Side-chain changes in a nanobody designed against grass carp interleukin-2

The target is interleukin-2 from Ctenopharyngodon idella: MSALNWICALTLALVCSLSAQPVKRSIIAQDMFKTAFKGFKDGISAKCPKDTRLYSPDIQEDCLSSALKCTIAELKVLEVECNVTENDDFMMIYEGLNKEKWNTSSSSPRNCTCELYNQTHVKEFVENMERLVQLLYTRTQ

The starting nanobody, numbered sequentially like the target, is: DVQLQESGGGLVQAGGSLRLSCAASGSIDDLLAVGWWRQAPGKEREFVARIRYSGIITLADSVKGRFTISIDSAENTLALQMNRLKPEDTAVYYCFALLYRRYWGQGTQVTVSS

Predicted starting complex, target first:
């Protein structure tokens, strides 16, 4: 029982050791968002109708989940109104927001209604979204 | 960083079909968008089809109803099924991927003869 059991134990340990991978979350790198926001902010107002208004969530710790959902929904409105479906910065922002597993938890969560946020022009909407993403990155670690 | 390799191009008669494939060096499921563009001689590169990470599929109007874009996650490949081909579909077809920026394959020639 000794030698065969030791061989099986050693091979099992070796397989477990080879299966152990470093914990690597492929977090959408914050640099991707930084680059995409810079490019998107500089040109977006010129692409949009002057009367485009978007609900722009402010940062409330107990409403982060609602704010993120509202921001994503308003990005779809922006996509159509500003005709930015082909814009790489838009695609990186929208798809990155949907792919990343954000920490939106709160000790006292609220369900905040998107339609109660202030409406803003597109540039301010994008700036508020950028601030939300920055906060979310500080929490995702 | 993302390397893309197209295959499946060739010569086909009008009305025929071709299937293009694109292999990616990393997992396709980790990309923010994947798709196809094409460039005919003397013309600018033009959009053909795209799948976004969210699952949204977009096709250029000129290919709707004729082309189908899909991902085979098991083979880690992007495909473009091209049916009812026309001479104006003649172009170099490029696979593209979006992550930190746009990444391009080398292209595969599709020629549709009358």
């Amino acid at each position: 029982m000794s030698a065969l059991n030791w061989i099986c134990a050693l091979t099992l340990a070796l397989v477990c050791s080879l299966s152990a991978q470093p914990v690597k979350r492929s977090i959408i790198a914050q640099d991707m968002f930084k680059t995409a926001f810079k490019g998107f902010k500089d040109g977006i107002s010129a692409k949009c109708p002057k009367d485009t208004r978007l609900y722009s969530p402010d940062i409330q710790e107990d409403c982060l989940s609602s704010a993120l959902k509202c921001t994503i929904a308003e990005l779809k409105v922006l996509e159509v109104e500003c005709n930015v479906t082909e814009n790489d910065d838009f695609m990186m922002i929208y798809e990155g927001l949907n792919k990343e597993k954000w920490n939106t938890s709160s000790s006292s969560p609220r369900n905040c209604t998107c339609e109660l946020y202030n409406q803003t022009h597109v540039k301010e909407f994008v700036e508020n979204m950028e601030r939300l993403v920055q906060l979310l990155y500080t929490r995702t670690q | 960083d993302v390397q893309l390799q197209e295959s499946g191009g060739g010569l086909v008669q009008a009305g025929g079909s071709l299937r293009l494939s694109c292999a990616a060096s990393g997992s396709i499921d980790d990309l923010l968008a994947v798709g196809w563009w094409r460039q005919a001689p003397g013309k600018e590169r033009e959009f053909v089809a795209r799948i976004r990470y969210s699952g949204i599929i977009t096709l250029a109007d000129s290919v709707k109803g004729r082309f189908t874009i899909s991902i085979d996650s098991a083979e880690n490949t992007l495909a473009l099924q091209m049916n009812r081909l026309k001479p104006e579909d003649t172009a170099v077809y490029y696979c593209f991927a979006l992550l930190y920026r746009r990444y391009w394959g080398q292209g595969t020639q599709v020629t549709v003869s009358s």

None of these binders has been made or tested, so every structure and binding effect here is a prediction.

L99F, applied to the starting design as our baseline, yields a binder predicted to be looser. The nanobody's L99, in CDR3, only grazes the target's M32 and M92, and with phenylalanine there the complex cannot be modelled with confidence. The ring may be too bulky, although such faint contacts do not explain the loss.

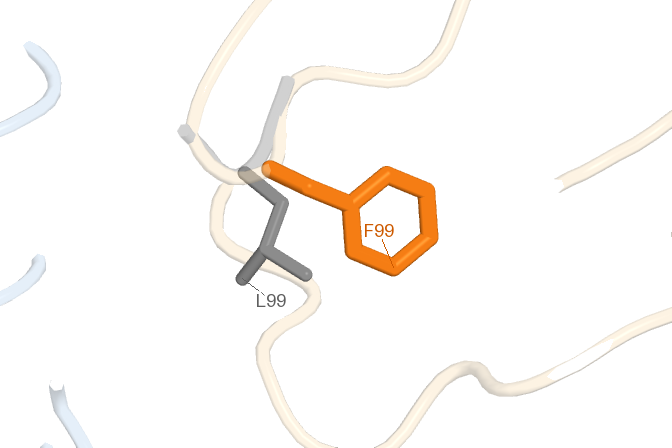
L99F, with the old side chain gray and the new one orange; target residues, blue in the close-ups, are too distant to appear here. The close-ups each come from a single predicted structure, whose polar contacts are dashed; only those that persist from model to model count as bonds in the text.

The short version for L32I: likely much worse binding. In CDR1, L32 rests against the target's M92 and E95, whereas the isoleucine variant has no reliable placement. The two side chains are isomers, but isoleucine branches next to the backbone, so the site probably depends on shape as well as hydrophobicity.

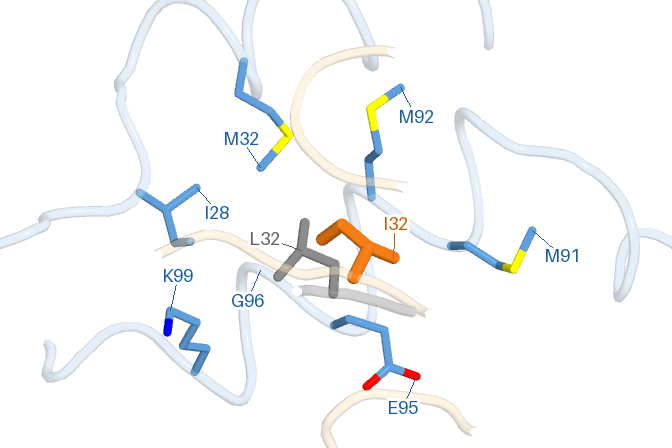
L32I laid onto the baseline pose, with nearby target residues including M92, E95 and K99.

Engineered into the baseline, Y53L is predicted to loosen binding greatly. This CDR2 tyrosine lies against the target's E95 and K99 and makes a backbone hydrogen bond to E95. The leucine variant's binding mode is uncertain. Leucine could in principle keep a backbone bond, so the missing ring or its hydroxyl is the likelier cause.

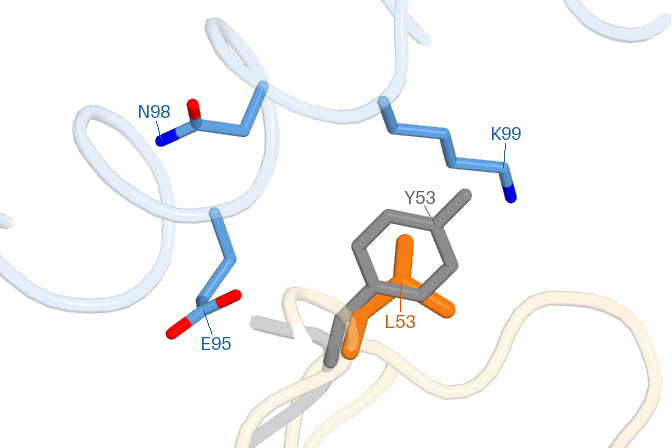
Y53L beside the target's E95, N98 and K99.

The R102T variant's affinity is estimated to be far lower than the baseline's. R102, in CDR3, forms a salt bridge with the target's D88. Threonine is short and uncharged, so it cannot replace that pairing, which may be why no convincing complex emerges.

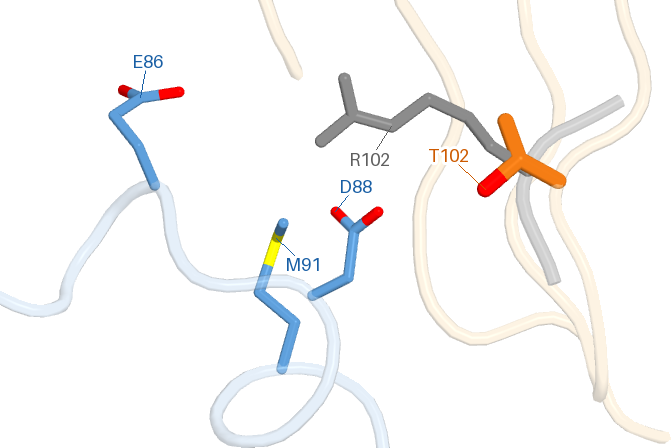
R102T laid onto the baseline pose, near the target's E86, D88 and M91.

Looking at D30G, the predicted verdict is strongly unfavorable. D30, in CDR1, holds the target's K99 through a salt bridge and a backbone hydrogen bond. With glycine, the nanobody's position becomes uncertain. Glycine removes the charge and also makes a loop more flexible, and either could contribute.

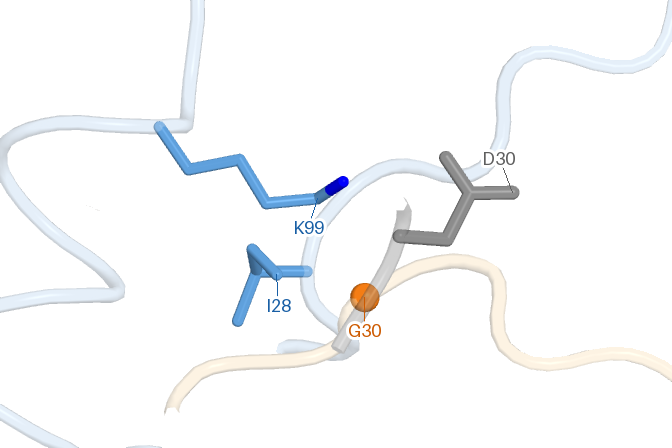
D30G laid onto the baseline pose, with the target's I28 and K99.

L98F yields a binder expected to be tighter, and it becomes the new baseline. In CDR3, L98 sits against the target's helical M91 and M92. Phenylalanine keeps those contacts and extends to D88. Flexible, sulfur-containing methionine side chains fit well around aromatic rings, so fuller coverage of this patch is a plausible reason for the gain.

Other contacts adjust too. The nanobody's Y100 now reaches the target's M92, R102 hydrogen-bonds to the backbone of E86, and Y53 trades its packing on E95 for packing on N98. The benefit may therefore extend beyond the ring itself.

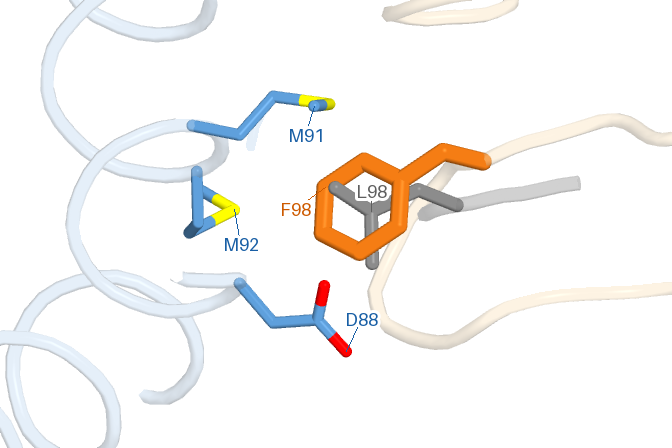
L98F with the target's D88, M91 and M92.

For L31Y, the short version is likely worse binding, so the baseline keeps its leucine. L31, in CDR1, just brushes the target's K99, and tyrosine finds no lasting partner on the target. The nanobody's R50 also loses its packing against the target's M91. The larger residue may disturb the loop without adding anything to the interface.

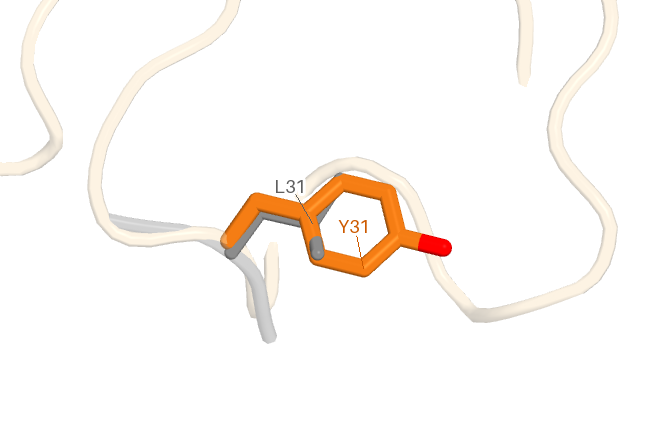
L31Y, with no target residue near enough to be drawn.

Introduced into the baseline, F98D is predicted to weaken binding sharply. The ring's contacts with the target's D88, M91 and M92 give way to a complex with no dependable geometry. Aspartate probably suits this spot poorly because it brings a charge against methionines and puts one acid near another.

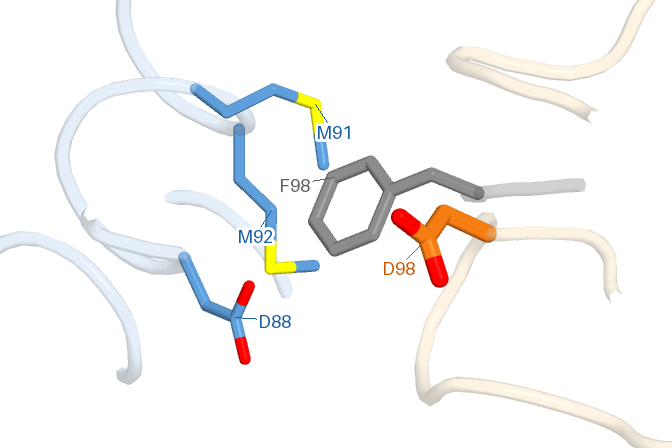
F98D alongside the target's D88, M91 and M92.

The Y100D variant's affinity is estimated to be close to the baseline's, and the substitution is not carried forward. Y100, in CDR3, contacts the target's M32 and M92, while aspartate retains only M32. Meanwhile the nanobody's L99 settles against M32 and R102 packs against D88. These additions may offset the loss, and they suggest that the ring at 100 is replaceable.

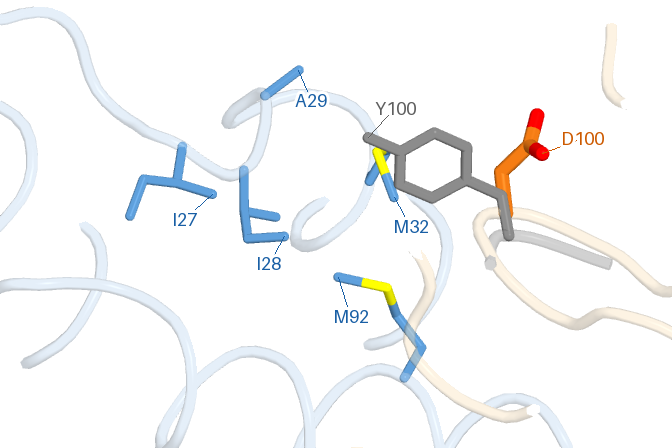
Y100D near the target's I27, I28, A29, M32 and M92.

For F98V, the computed verdict is strongly unfavorable. Where phenylalanine spans the target's D88, M91 and M92, valine leaves the docking unresolved. Valine is nonpolar, so hydrophobicity alone does not seem sufficient. Position 98 appears to need reach, with leucine serving and phenylalanine serving better.

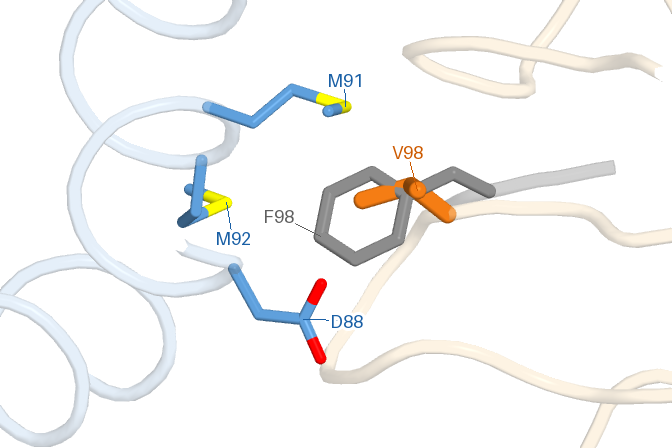
F98V next to the target's D88, M91 and M92.

Applying S54R yields a much looser binder in the prediction. S54, in CDR2, hydrogen-bonds to the target's E95, with both backbone and side-chain interactions. Arginine might seem a natural partner for glutamate, yet this variant has no trustworthy pose. A long side chain probably cannot reproduce the close geometry of serine's hydroxyl.

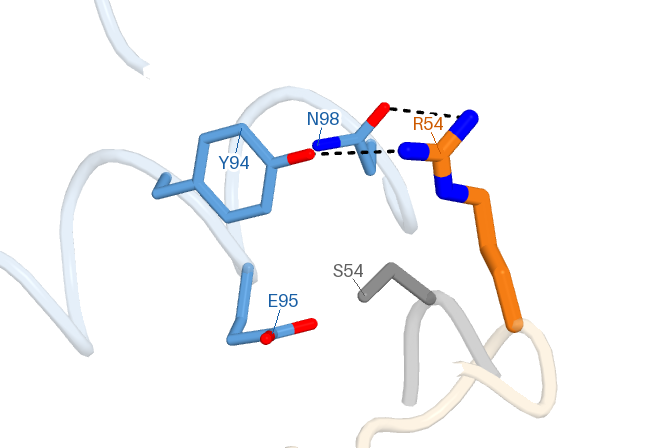
S54R with the target's Y94, E95 and N98.

In short, Y100V likely means much worse binding. Valine keeps tyrosine's contact with the target's M32 and loses the one with M92. Aspartate does the same at no apparent cost, so losing M92 cannot be the whole explanation. Valine lacks the neighboring gains seen with aspartate, and its branching may strain CDR3, but the contacts leave the cause open.

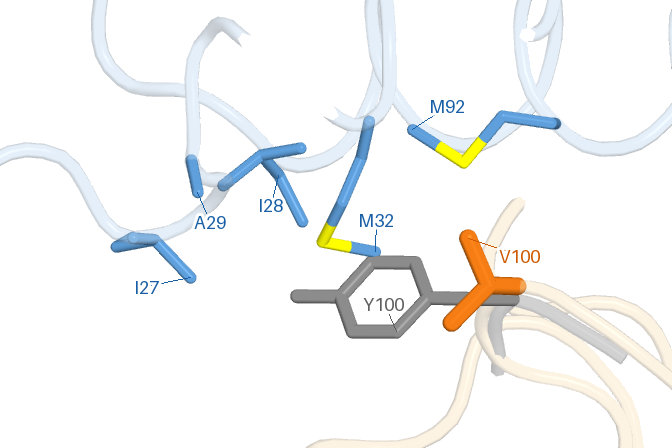
Y100V near the target's I27, I28, A29, M32 and M92.

Built into the baseline, R52H is expected to loosen binding severely. R52, in CDR2, forms salt bridges with the target's E79 and E95 and also lies against E95. The histidine variant cannot be placed reliably. Histidine is shorter and mostly uncharged at neutral pH, so it is unlikely to link these acids as arginine does.

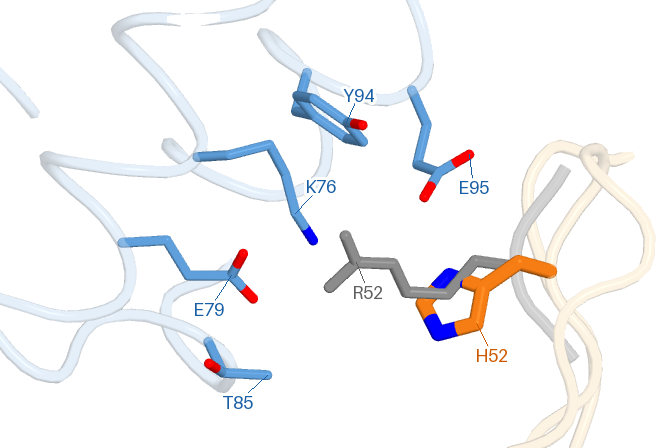
R52H among the target's K76, E79, T85, Y94 and E95.

The D30E variant's affinity is estimated to be higher than the baseline's, and it takes over as the baseline, now carrying L98F and D30E. Although D30 pairs with the target's K99 in the starting design, it makes only glancing contact once F98 is present. Glutamate restores both the salt bridge and the backbone hydrogen bond. Its extra methylene probably lets the same charge reach the lysine more easily. Notice that a residue's contacts can change after a substitution in another loop.

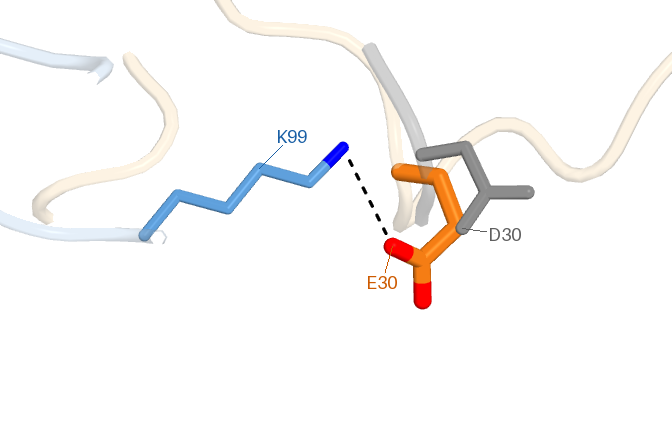
D30E with the target's K99.

Turning to L32N, the predicted verdict is heavily unfavorable. In this baseline, L32 nestles against the target's M92, E95 and K99. Asparagine stays against E95 and hydrogen-bonds to K99, but it loses M92, and the nanobody's E30 loses its salt bridge with K99. The new bond seems a poor exchange for nonpolar packing and a charge pair. Together with L32I, this suggests that both leucine's shape and its hydrophobicity matter.

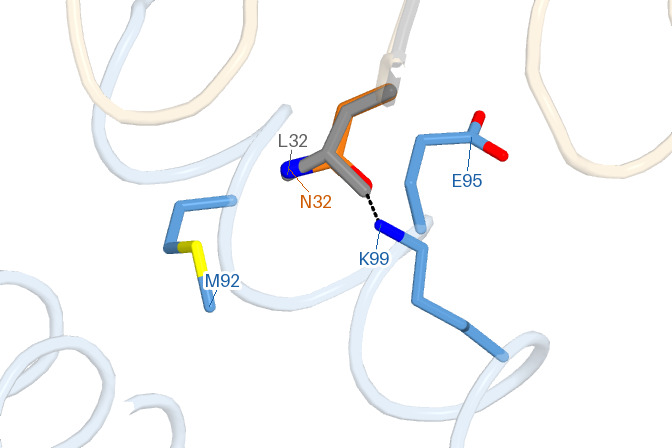
L32N, with the baseline laid onto the variant's pose, beside the target's M92, E95 and K99.

E30Y, applied to the baseline, yields a binder predicted to be far looser. Glutamate's salt bridge and backbone hydrogen bond to the target's K99 disappear, and tyrosine hardly meets that lysine. The nanobody also shifts on the target, with R52 coming away from M91 and Y100 from M92. Both uncharged replacements at 30 fare badly, which suggests that an acid here helps position the wider interface.

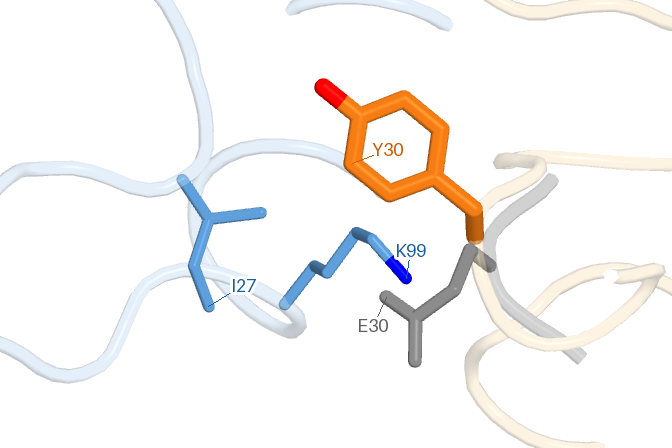
E30Y with the target's I27 and K99.

The short version for Y53K: likely far worse binding. Y53 now lies against the target's N98 and K99 while keeping its backbone hydrogen bond to E95. With lysine, no well-defined complex is found. Repulsion from K99 could contribute, but neutral leucine also does badly here, so loss of tyrosine's broad, flat side chain is the simpler inference.

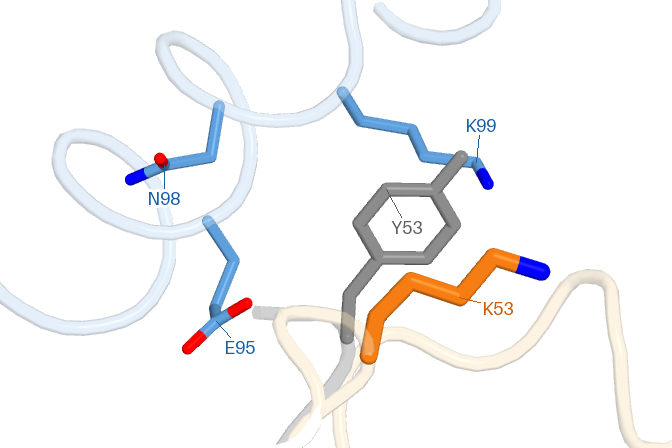
Y53K beside the target's E95, N98 and K99.

Engineered into the baseline that now includes E30, F98V is again predicted to loosen binding greatly. Removing the ring that covers the target's D88, M91 and M92 leaves the nanobody without a credible placement. The restored salt bridge in CDR1 apparently cannot make up for a short side chain at 98.

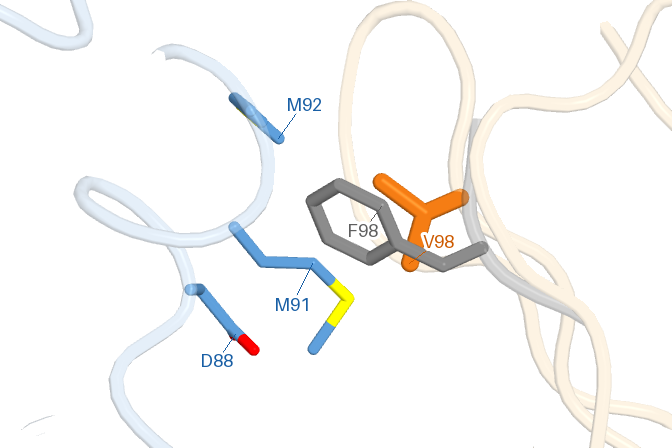
F98V in the E30 background, with the target's D88, M91 and M92.

The best design overall carries L98F and D30E. It is predicted to bind far better than the starting nanobody, and its interface is modelled with confidence.

Its sequence is: DVQLQESGGGLVQAGGSLRLSCAASGSIDELLAVGWWRQAPGKEREFVARIRYSGIITLADSVKGRFTISIDSAENTLALQMNRLKPEDTAVYYCFAFLYRRYWGQGTQVTVSS

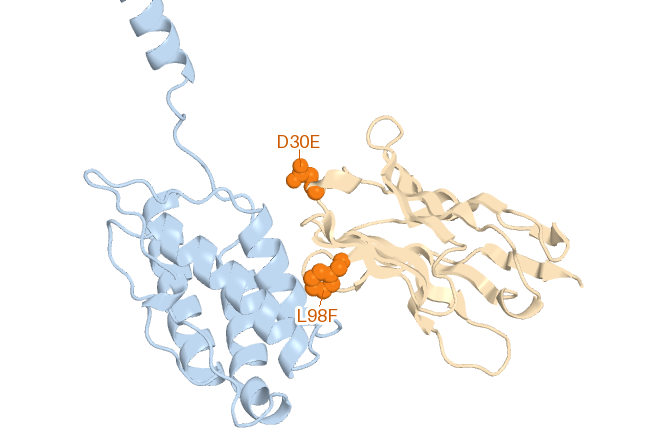
The final complex, with the target pale blue, the nanobody pale orange, and the substituted E30 and F98 side chains as orange spheres.

Against this target, the predictions favor nonpolar coverage of the helical methionines, supported by well-placed charges. The target's M91 and M92 are best served by a large hydrophobic residue at nanobody position 98, with phenylalanine the best of those tried. Leucine is favored at nanobody position 32, against the target's M92, E95 and K99.

Around that patch, the predictions favor glutamate at nanobody position 30 for the target's K99, arginine at 52 for E79 and E95, and arginine at 102 for D88 and the E86 backbone. They also favor tyrosine at 53 against the target's N98 and K99, and a small serine at 54 to hydrogen-bond with E95. The nanobody's R50 pairs with the target's E86 and its I56 rests on Y94, but neither is varied, so their importance is unknown. Nanobody position 100, near the target's M32, accepts tyrosine or aspartate but not valine.

The predictions argue against removing the charges at 30, 52 and 102, shrinking 98, replacing the leucine at 32 with isoleucine or asparagine, giving up the ring at 53, or putting a long arginine at 54. They also discourage adding aromatic bulk at 31 and 99, where the original leucines make little contact with the target.